The target is a PIN domain-containing protein. The site considered here spans a helical surface, nearby strands and the loops around them.

Target sequence: MILEHYVLDTATLLALGGHKQVSGLIHVAGRDPTVRLWVPIVCALEAERDRAGIVDYLGILDVLHTLDADYATVHAVAGLHCRGVPFGVGAAVHVTRPTLQRPDGALITTTDPHAYEGLNVPVMDLNQ

Starting nanobody sequence: EVQLVESGGGLVQPGGSLRLSCAASGFTFSSRSMSWVRQAPGKGLEWIGRIVVLDYTDYNPSLQSLVTISRDNSKNTLYLQMNSLRAEDTATYYCARNAGARPYWFAYWGQGTTVTVSS

Modelled complex:
């Protein structure tokens, strides 16, 4: 079974509960187990800072899979931060890289595609 | 078994339009990333574009004004609409199922359909 890996970034998490395309993505993942939705833990923390209760809400959405931040993640995110990239944006970019778990990488889904300008990663604009 | 069968190719005059079809079977079609790729005679593969989850599309920037990718999930069929065709669009056109969410890695390929743009 070949999985398709998608990332829900900070902006997408902040839109949970009310955004049609975000809800549509969650619905598709519930019907199709080959659609894998990842939440970088850095993005979850940023979203919680801005909208209390997000972490509890993530815990009840069983189609969402969290990604822990190891030292390599923190190092990469810190490097992007020095260039002015917010932590959550940097974490989402880091998840797109091929890994043993995700050999084909991942596609960022976002409600704020402008945050990724100049970072040379494709994004799926959920506001379209 | 995954099967992808392209159709709709043929001879078309310059300036014309053509819609290619790709019949898909053996997998859950509606949520899978699918691409169109072409190969002109004697040339390498050129990625045209893809359709991903929720039917979002992503195109090769050099072709995006000339092509439209869509699908009909009730017929398990992927489409490529091409407009304003030129001789350089002469190629074998393939539909492909992406191996993952990145645009250039393909798990399965069709046999291709040939488009010739000529007077």
């Amino acid at each position: 079974m070949i999985l398709e890996h998608y990332v829900l970034d900070t902006a997408t998490l902040l839109a949970l509960g009310g955004h049609k395309q975000v809800s549509g993505l969650i619905h598709v993942a519930g019907r199709d187990p080959t659609v894998r939705l990842w939440v970088p833990i850095v993005c979850a923390l940023e979203a919680e800072r801005d909208r209390a209760g997000i972490v509890d809400y993530l815990g009840i959405l069983d189609v969402l899979h969290t990604l822990d931040a190891d030292y390599a993640t923190v190092h990469a995110v810190a490097g992007l931060h020095c260039r002015g990239v917010p932590f959550g944006v940097g974490a989402a970019v880091h998840v797109t890289r091929p890994t043993l778990q995700r050999p084909d990488g991942a596609l960022i889904t976002t409600t704020d595609p402008h945050a990724y300008e100049g970072l040379n990663v494709p994004v799926m604009d959920l506001n379209q | 078994e995954v099967q992808l069968v392209e159709s709709g190719g043929g001879l078309v005059q310059p300036g014309g339009s053509l819609r290619l079809s790709c019949a898909a079977s053996g997998f859950t079609f509606s949520s899978r990333s699918m691409s169109w790729v072409r190969q002109a005679p004697g040339k390498g593969l050129e990625w045209i574009g893809r359709i991903v989850v929720l039917d979002y599309t992503d195109y090769n920037p050099s072709l995006q004004s000339l092509v439209t990718i869509s699908r009909d999930n009730s017929k398990n069929t992927l489409y490529l609409q091409m407009n304003s065709l030129r001789a350089e669009d002469t190629a074998t056109y393939y539909c492909a199922r992406n191996a993952g969410a990145r645009p250039y890695w393909f798990a399965y390929w069709g046999q291709g359909t040939t488009v010739t743009v000529s007077s």

Residues are numbered sequentially along each chain, not by an antibody scheme. Every structure and binding outcome here is a prediction, with no laboratory measurement behind it. Each round mutates the running best, initially the starting nanobody, and is judged against it.

Problem 1. In the binder's CDR3, Trp105 rests against target Asp104. What happens with lysine in place of Trp105?

Solution. The variant is predicted to bind more tightly and becomes the running best. Lysine only grazes Asp104, but its positive charge may suit that acidic neighbor.

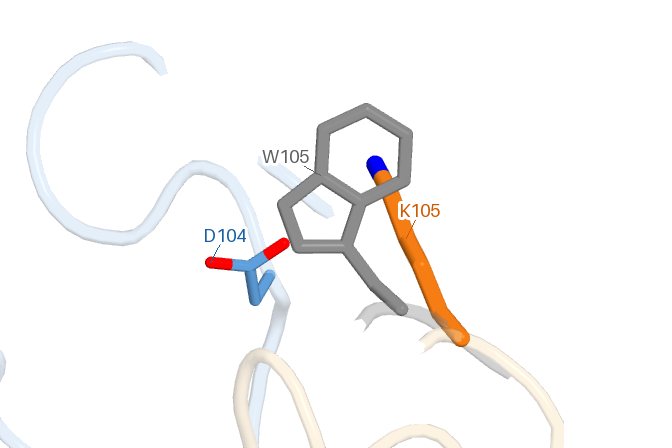
Lysine (orange) in place of Trp105 (gray), with target Asp104 (blue). Dashes in these pictures mark polar contacts in a single prediction; only those that persist from model to model count as bonds in the text.

Problem 2. Binder Ser33 hydrogen-bonds to target Glu4, and binder Pro103 touches target Pro122. How do leucine in place of Ser33 and aspartate in place of Pro103 fare?

Solution. Binding is less likely, by the model. Leucine touches Glu4 and keeps the backbone hydrogen bond but loses the side-chain one, while aspartate finds no steady partner. Either loss could matter.

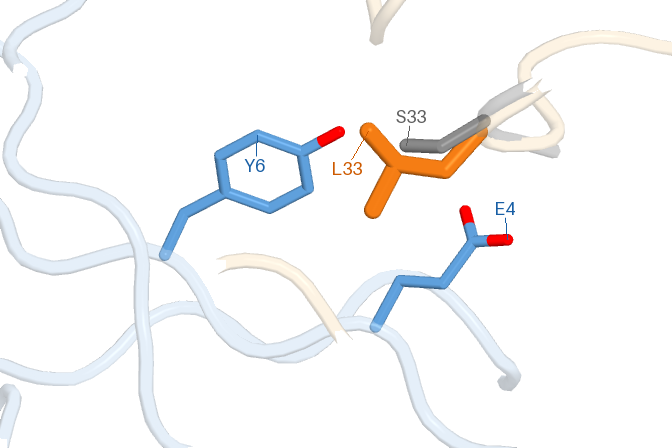
Leucine in place of Ser33, with target Glu4 and Tyr6.

Problem 3. Binder Ala101 touches target Leu107, and binder Arg102 grazes target Pro98 and Asp104. What follows from valine in place of Ala101 and asparagine in place of Arg102?

Solution. Predicted binding tightens, and both mutations carry forward. Valine reaches target Glu4, Tyr6, Ala106 and Leu107, while asparagine brushes Asp104. Broader packing may help, though neither mutation is tested alone.

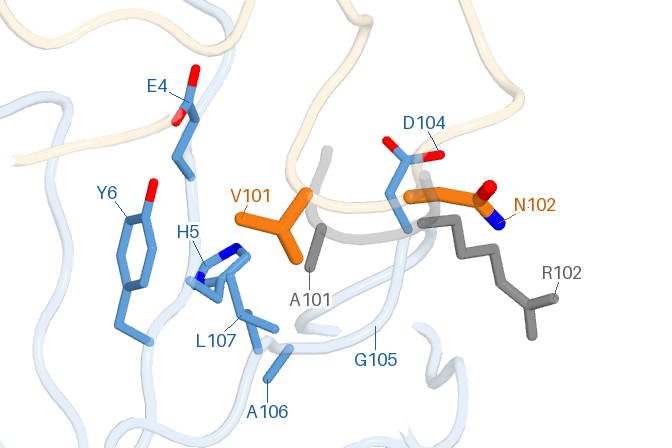
Valine in place of Ala101 and asparagine in place of Arg102, with target Glu4, Tyr6, Asp104 and Leu107.

Problem 4. Given those contacts, what about alanine in place of Val101 and aspartate in place of Asn102?

Solution. This variant is predicted to bind more weakly. Alanine keeps only target Ala106 and Leu107, and aspartate forms a backbone hydrogen bond with target Asp104. Reduced packing or neighboring negative charges could be responsible.

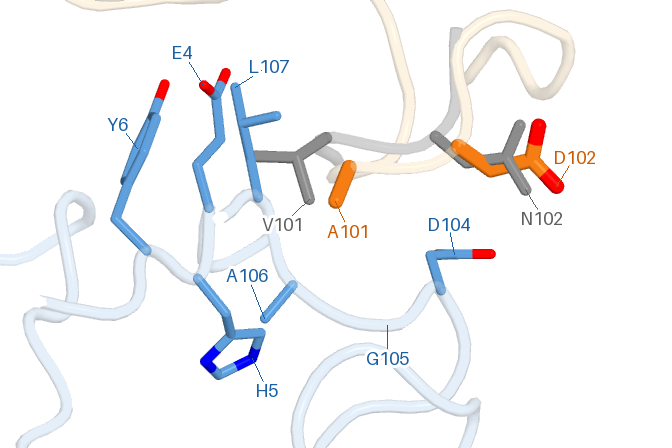
Alanine in place of Val101 and aspartate in place of Asn102, with target Asp104, Ala106 and Leu107.

Problem 5. In CDR2, Leu54 lies against target Gln21, Gly24, Leu25 and Met124. What does alanine in place of Leu54 do?

Solution. It makes binding less likely, by the model. Alanine holds no steady contact, probably because it is too short to reach this largely nonpolar patch.

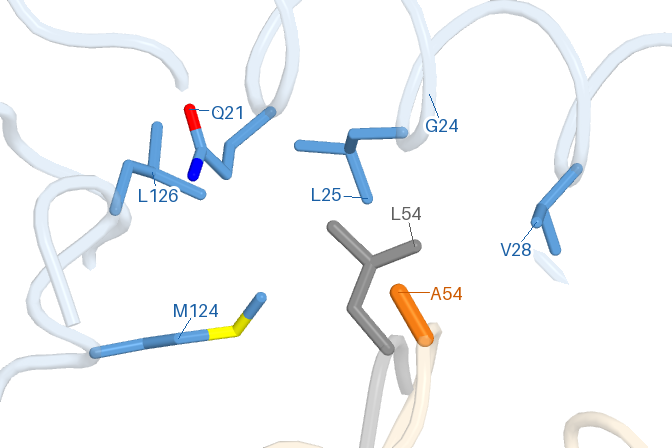
Alanine in place of Leu54, with target Gln21, Gly24, Leu25 and Met124.

Problem 6. Binder Gly100 skims target Ile2, Leu3, Glu4 and Asp104, while binder Val101 contacts target Glu4, Tyr6, Ala106 and Leu107. How do histidine in place of Gly100 and proline in place of Val101 fare?

Solution. Predicted binding is far weaker. Histidine leans on Asp104, but proline loses valine's contacts. Replacing flexible glycine and adding rigid proline may distort the loop.

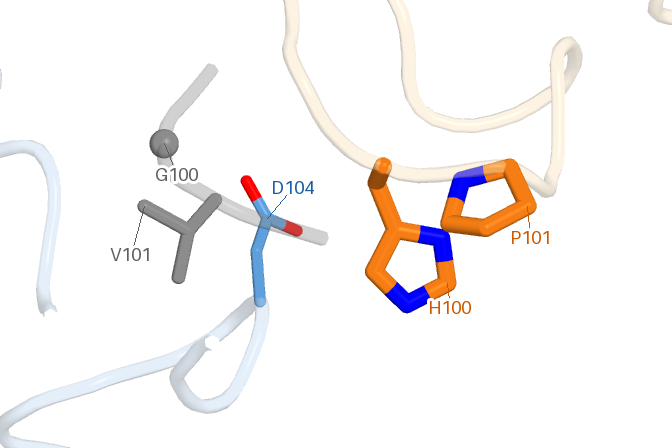
Histidine in place of Gly100 and proline in place of Val101 near target Asp104, with the old binder laid onto the new pose.

Problem 7. Binder Arg32 forms a salt bridge with target Glu4 and hydrogen-bonds to target Thr34 and the Ile2 backbone. What happens with glutamine in place of Arg32?

Solution. Predicted binding is about the same, so the running best stands. Glutamine keeps only the Thr34 bond. The salt bridge may be dispensable, or offset as binder Val53 gains a backbone hydrogen bond to target Tyr6 and binder Arg97 meets target Ile2.

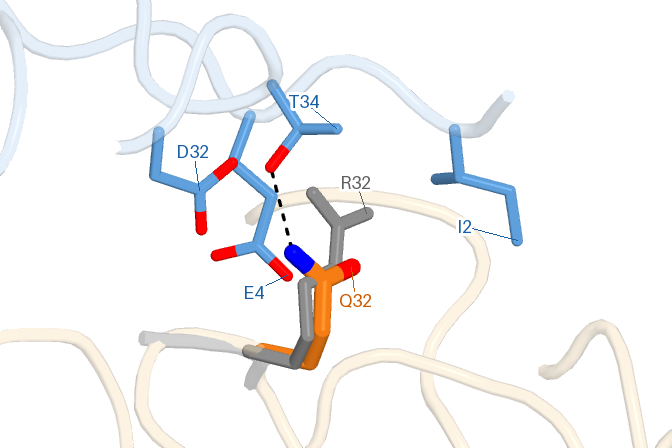
Glutamine in place of Arg32, with target Ile2, Glu4 and Thr34.

Problem 8. Binder Val53 touches target Tyr6, Leu25, Val28 and Met124; binder Arg32 and Val101 sit as described. What comes of alanine in place of Arg32, isoleucine in place of Val53 and alanine in place of Val101?

Solution. The combination is more likely to bind, by the model, and becomes the running best. Isoleucine adds target Val35 and a backbone hydrogen bond to Tyr6. Binder Ala32 only grazes target Glu4, while binder Ala101 touches target Ala106 and Leu107 and bonds backbone to backbone with target Asp104. Fuller hydrophobic packing is a plausible reason, but no mutation is isolated.

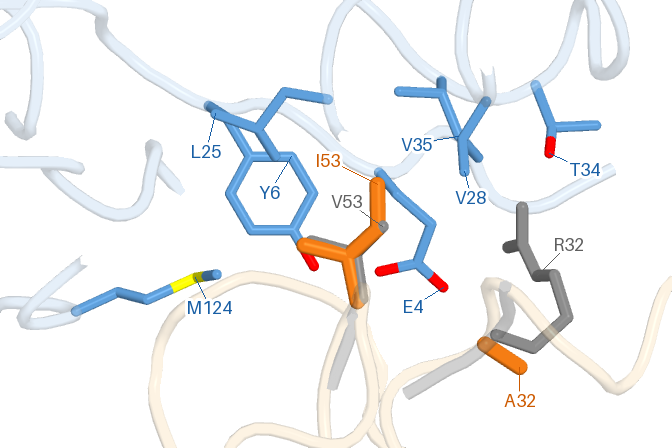
Isoleucine in place of Val53 and alanine in place of Arg32, with target Glu4, Tyr6, Leu25, Val28 and Val35.

Problem 9. With binder Ala101 seated that way, what does asparagine in place of Ala101 do?

Solution. The nanobody is predicted to bind more weakly. Asparagine adds contacts with target Glu4 and His5, including a hydrogen bond, but loses the backbone bond to target Asp104. Burying a polar amide may cost more than it returns.

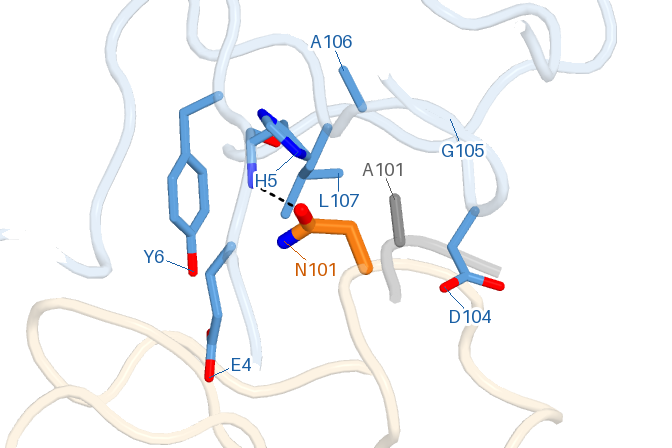
Asparagine in place of Ala101, with target Glu4, His5, Asp104 and Leu107.

Problem 10. Binder Val52 rests on target Leu107. Binder Arg50 grazes target Leu107 and Pro122, and binder Asn102 brushes target Asp104. What about lysine in place of Arg50, tyrosine in place of Val52 and serine in place of Asn102?

Solution. By the model, binding is far less likely. Lysine has no steady contact, and serine still brushes Asp104. Tyrosine reaches target Tyr6, Leu107 and Met124, but binder Ile53 loses target Val28, Val35 and Met124, suggesting that the ring displaces its neighbor.

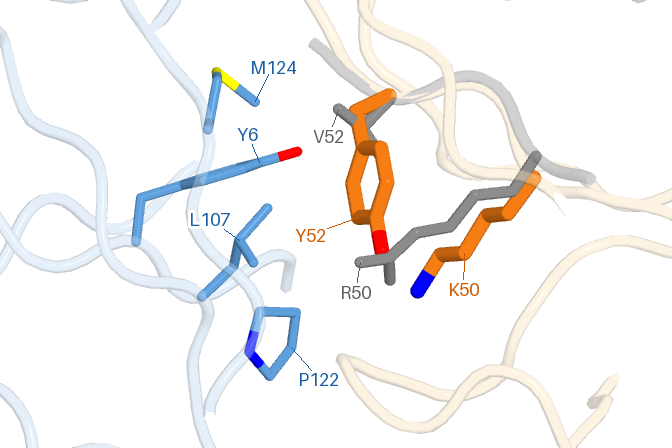
Tyrosine in place of Val52 and lysine in place of Arg50, with target Tyr6, Leu107, Pro122 and Met124.

Problem 11. Binder Tyr108 lies against target Ile2. How does phenylalanine in place of Tyr108 compare?

Solution. Predicted binding is essentially unchanged, and tyrosine stays. Phenylalanine makes the same contact, so the hydroxyl seems unimportant.

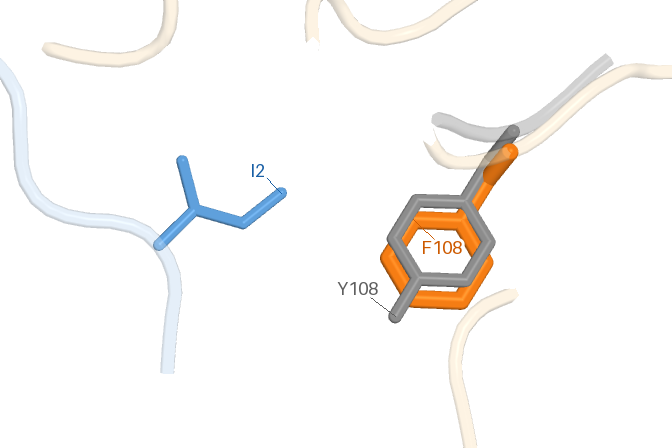
Phenylalanine in place of Tyr108, with target Ile2.

Problem 12. Binder Leu54 covers target Gln21, Gly24, Leu25 and Met124, and binder Gly100 skims target Asp104. What follows from phenylalanine in place of Leu54 and serine in place of Gly100?

Solution. Much weaker binding is predicted. Phenylalanine trades target Gln21 for Val28, serine presses on Asp104, and binder Ala101 loses its backbone bond there. Either position may resist extra bulk.

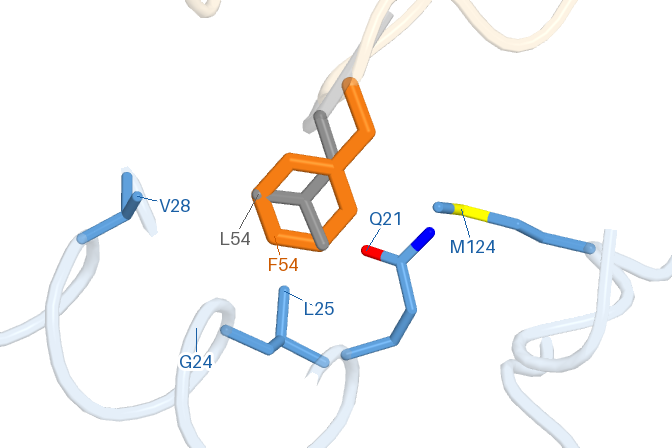
Phenylalanine in place of Leu54, with target Gln21, Leu25, Val28 and Met124.

Problem 13. Binder Ala99 grazes target Ile2 and Asp104; binder Leu54 and Ala101 hold the contacts given above. How do histidine in place of Leu54, leucine in place of Ala99 and arginine in place of Ala101 fare?

Solution. The variant is far less likely to bind, by the model. It cannot be placed reliably on the target, so contacts cannot explain the result.

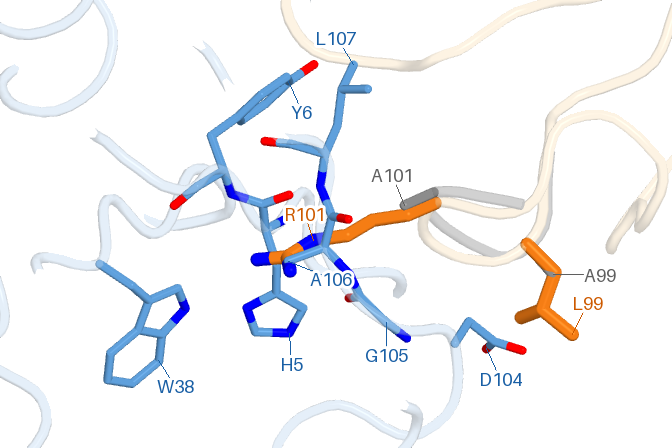
Arginine in place of Ala101 and leucine in place of Ala99, laid onto the earlier design's pose near target Tyr6, Trp38 and Asp104.

Problem 14. Binder Arg50 skims target Leu107 and Pro122, binder Ile53 fills the patch around target Leu25, and binder Arg97 touches target Ile2 and pairs with Glu4. What about threonine in place of Arg50, phenylalanine in place of Ile53 and tryptophan in place of Arg97?

Solution. Predicted binding weakens sharply. No trustworthy arrangement emerges, leaving crowding and a lost salt bridge as guesses.

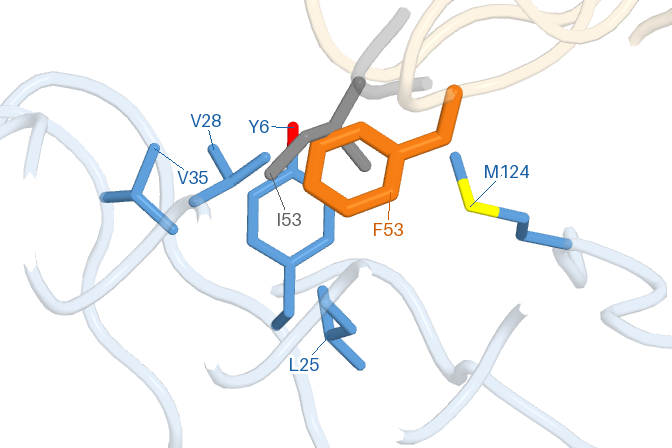
Phenylalanine in place of Ile53, with target Tyr6, Leu25, Val28, Val35 and Met124.

Problem 15. Binder Ala32 lightly touches target Glu4. What does tyrosine in place of Ala32 do?

Solution. Binding becomes far less likely, by the model. Tyrosine lies against target Glu4 and Thr34, but binder Thr28 leaves target Asp32, binder Arg97 leaves target Ile2, and binder Ile53 loses its bond to target Tyr6. Since long, flexible arginine fits here, the rigid ring may be what disturbs the interface.

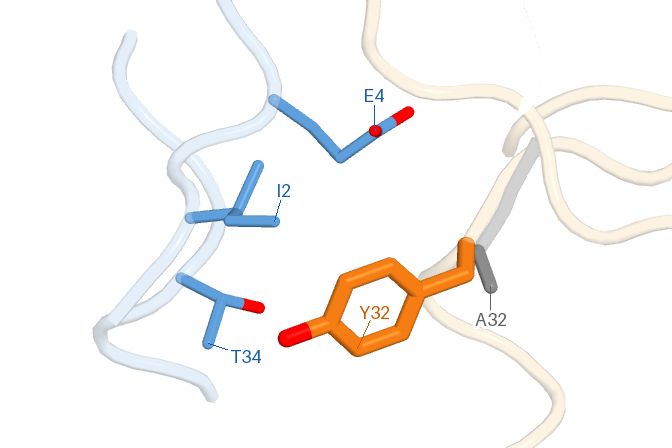
Tyrosine in place of Ala32, with target Ile2, Glu4 and Thr34.

Problem 16. Binder Ser31 and Ser33 hydrogen-bond to target Asp32 and Glu4, respectively. What happens with arginine in place of Ser31 and alanine in place of Ser33?

Solution. The variant is predicted to bind far more weakly. Arginine forms a salt bridge with Asp32 but approaches the target's own Arg31, and alanine loses the Glu4 bonds. Repulsion and lost hydrogen bonding may both contribute.

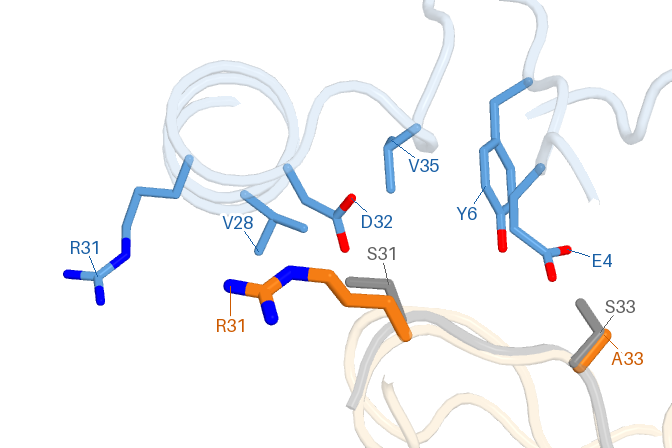
Arginine in place of Ser31 and alanine in place of Ser33, with target Glu4, Arg31 and Asp32.

Problem 17. Binder Ile53 contacts target Tyr6, Leu25, Val28, Val35 and Met124, and binder Tyr56 rests on target Met124 and Gln128. How do tyrosine in place of Ile53 and leucine in place of Tyr56 fare?

Solution. The model makes binding much less likely. Leucine keeps its predecessor's partners, but the new tyrosine retains only Tyr6 and Leu25, and binder Leu54 loses target Leu25. The ring probably fits this patch poorly, though its effect is not isolated.

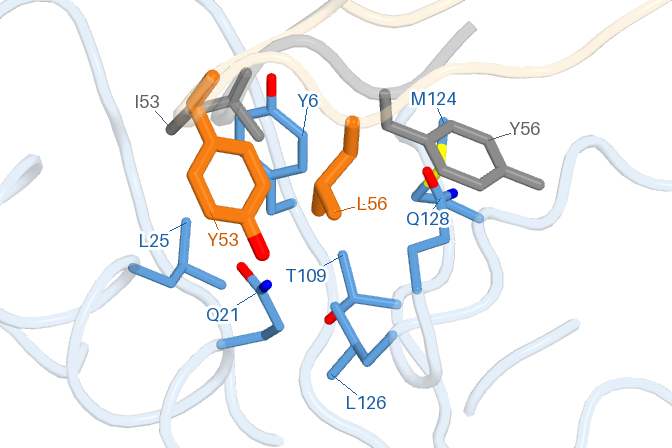
Tyrosine in place of Ile53 and leucine in place of Tyr56, with target Tyr6, Leu25, Met124 and Gln128.

The best design overall comes from round 8 and is predicted to bind far more tightly than the start. It differs from the start in carrying Ala32, Ile53, Asn102 and Lys105.

Final sequence: EVQLVESGGGLVQPGGSLRLSCAASGFTFSSASMSWVRQAPGKGLEWIGRIVILDYTDYNPSLQSLVTISRDNSKNTLYLQMNSLRAEDTATYYCARNAGANPYKFAYWGQGTTVTVSS

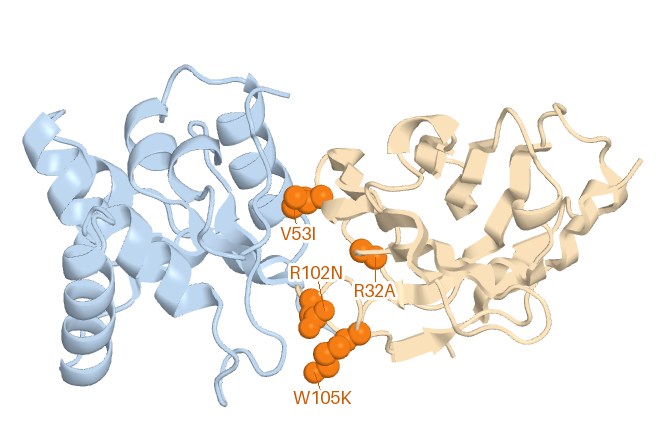
The final complex, with the target pale blue, the binder pale orange and side chains that differ from the start as orange spheres.

The predictions favor a binder with branched aliphatic side chains in CDR2: Val52 on target Leu107, and Ile53 and Leu54 on the patch around target Leu25 and Met124. Around this core, they favor polar partners for the target's acids: binder Ser31 for Asp32, binder Ser33 and Arg97 for Glu4, and binder Lys105 for Asp104. Binder position 101 suits alanine or valine, position 32 needs no salt bridge, and position 108 accepts tyrosine or phenylalanine.

They disfavor alanine at binder position 54, asparagine at 101 and tyrosine at 32. Less certainly, because these mutations come in combinations, they also argue against aromatic rings at binder positions 52 to 54 and against replacing binder Ser33 or Gly100.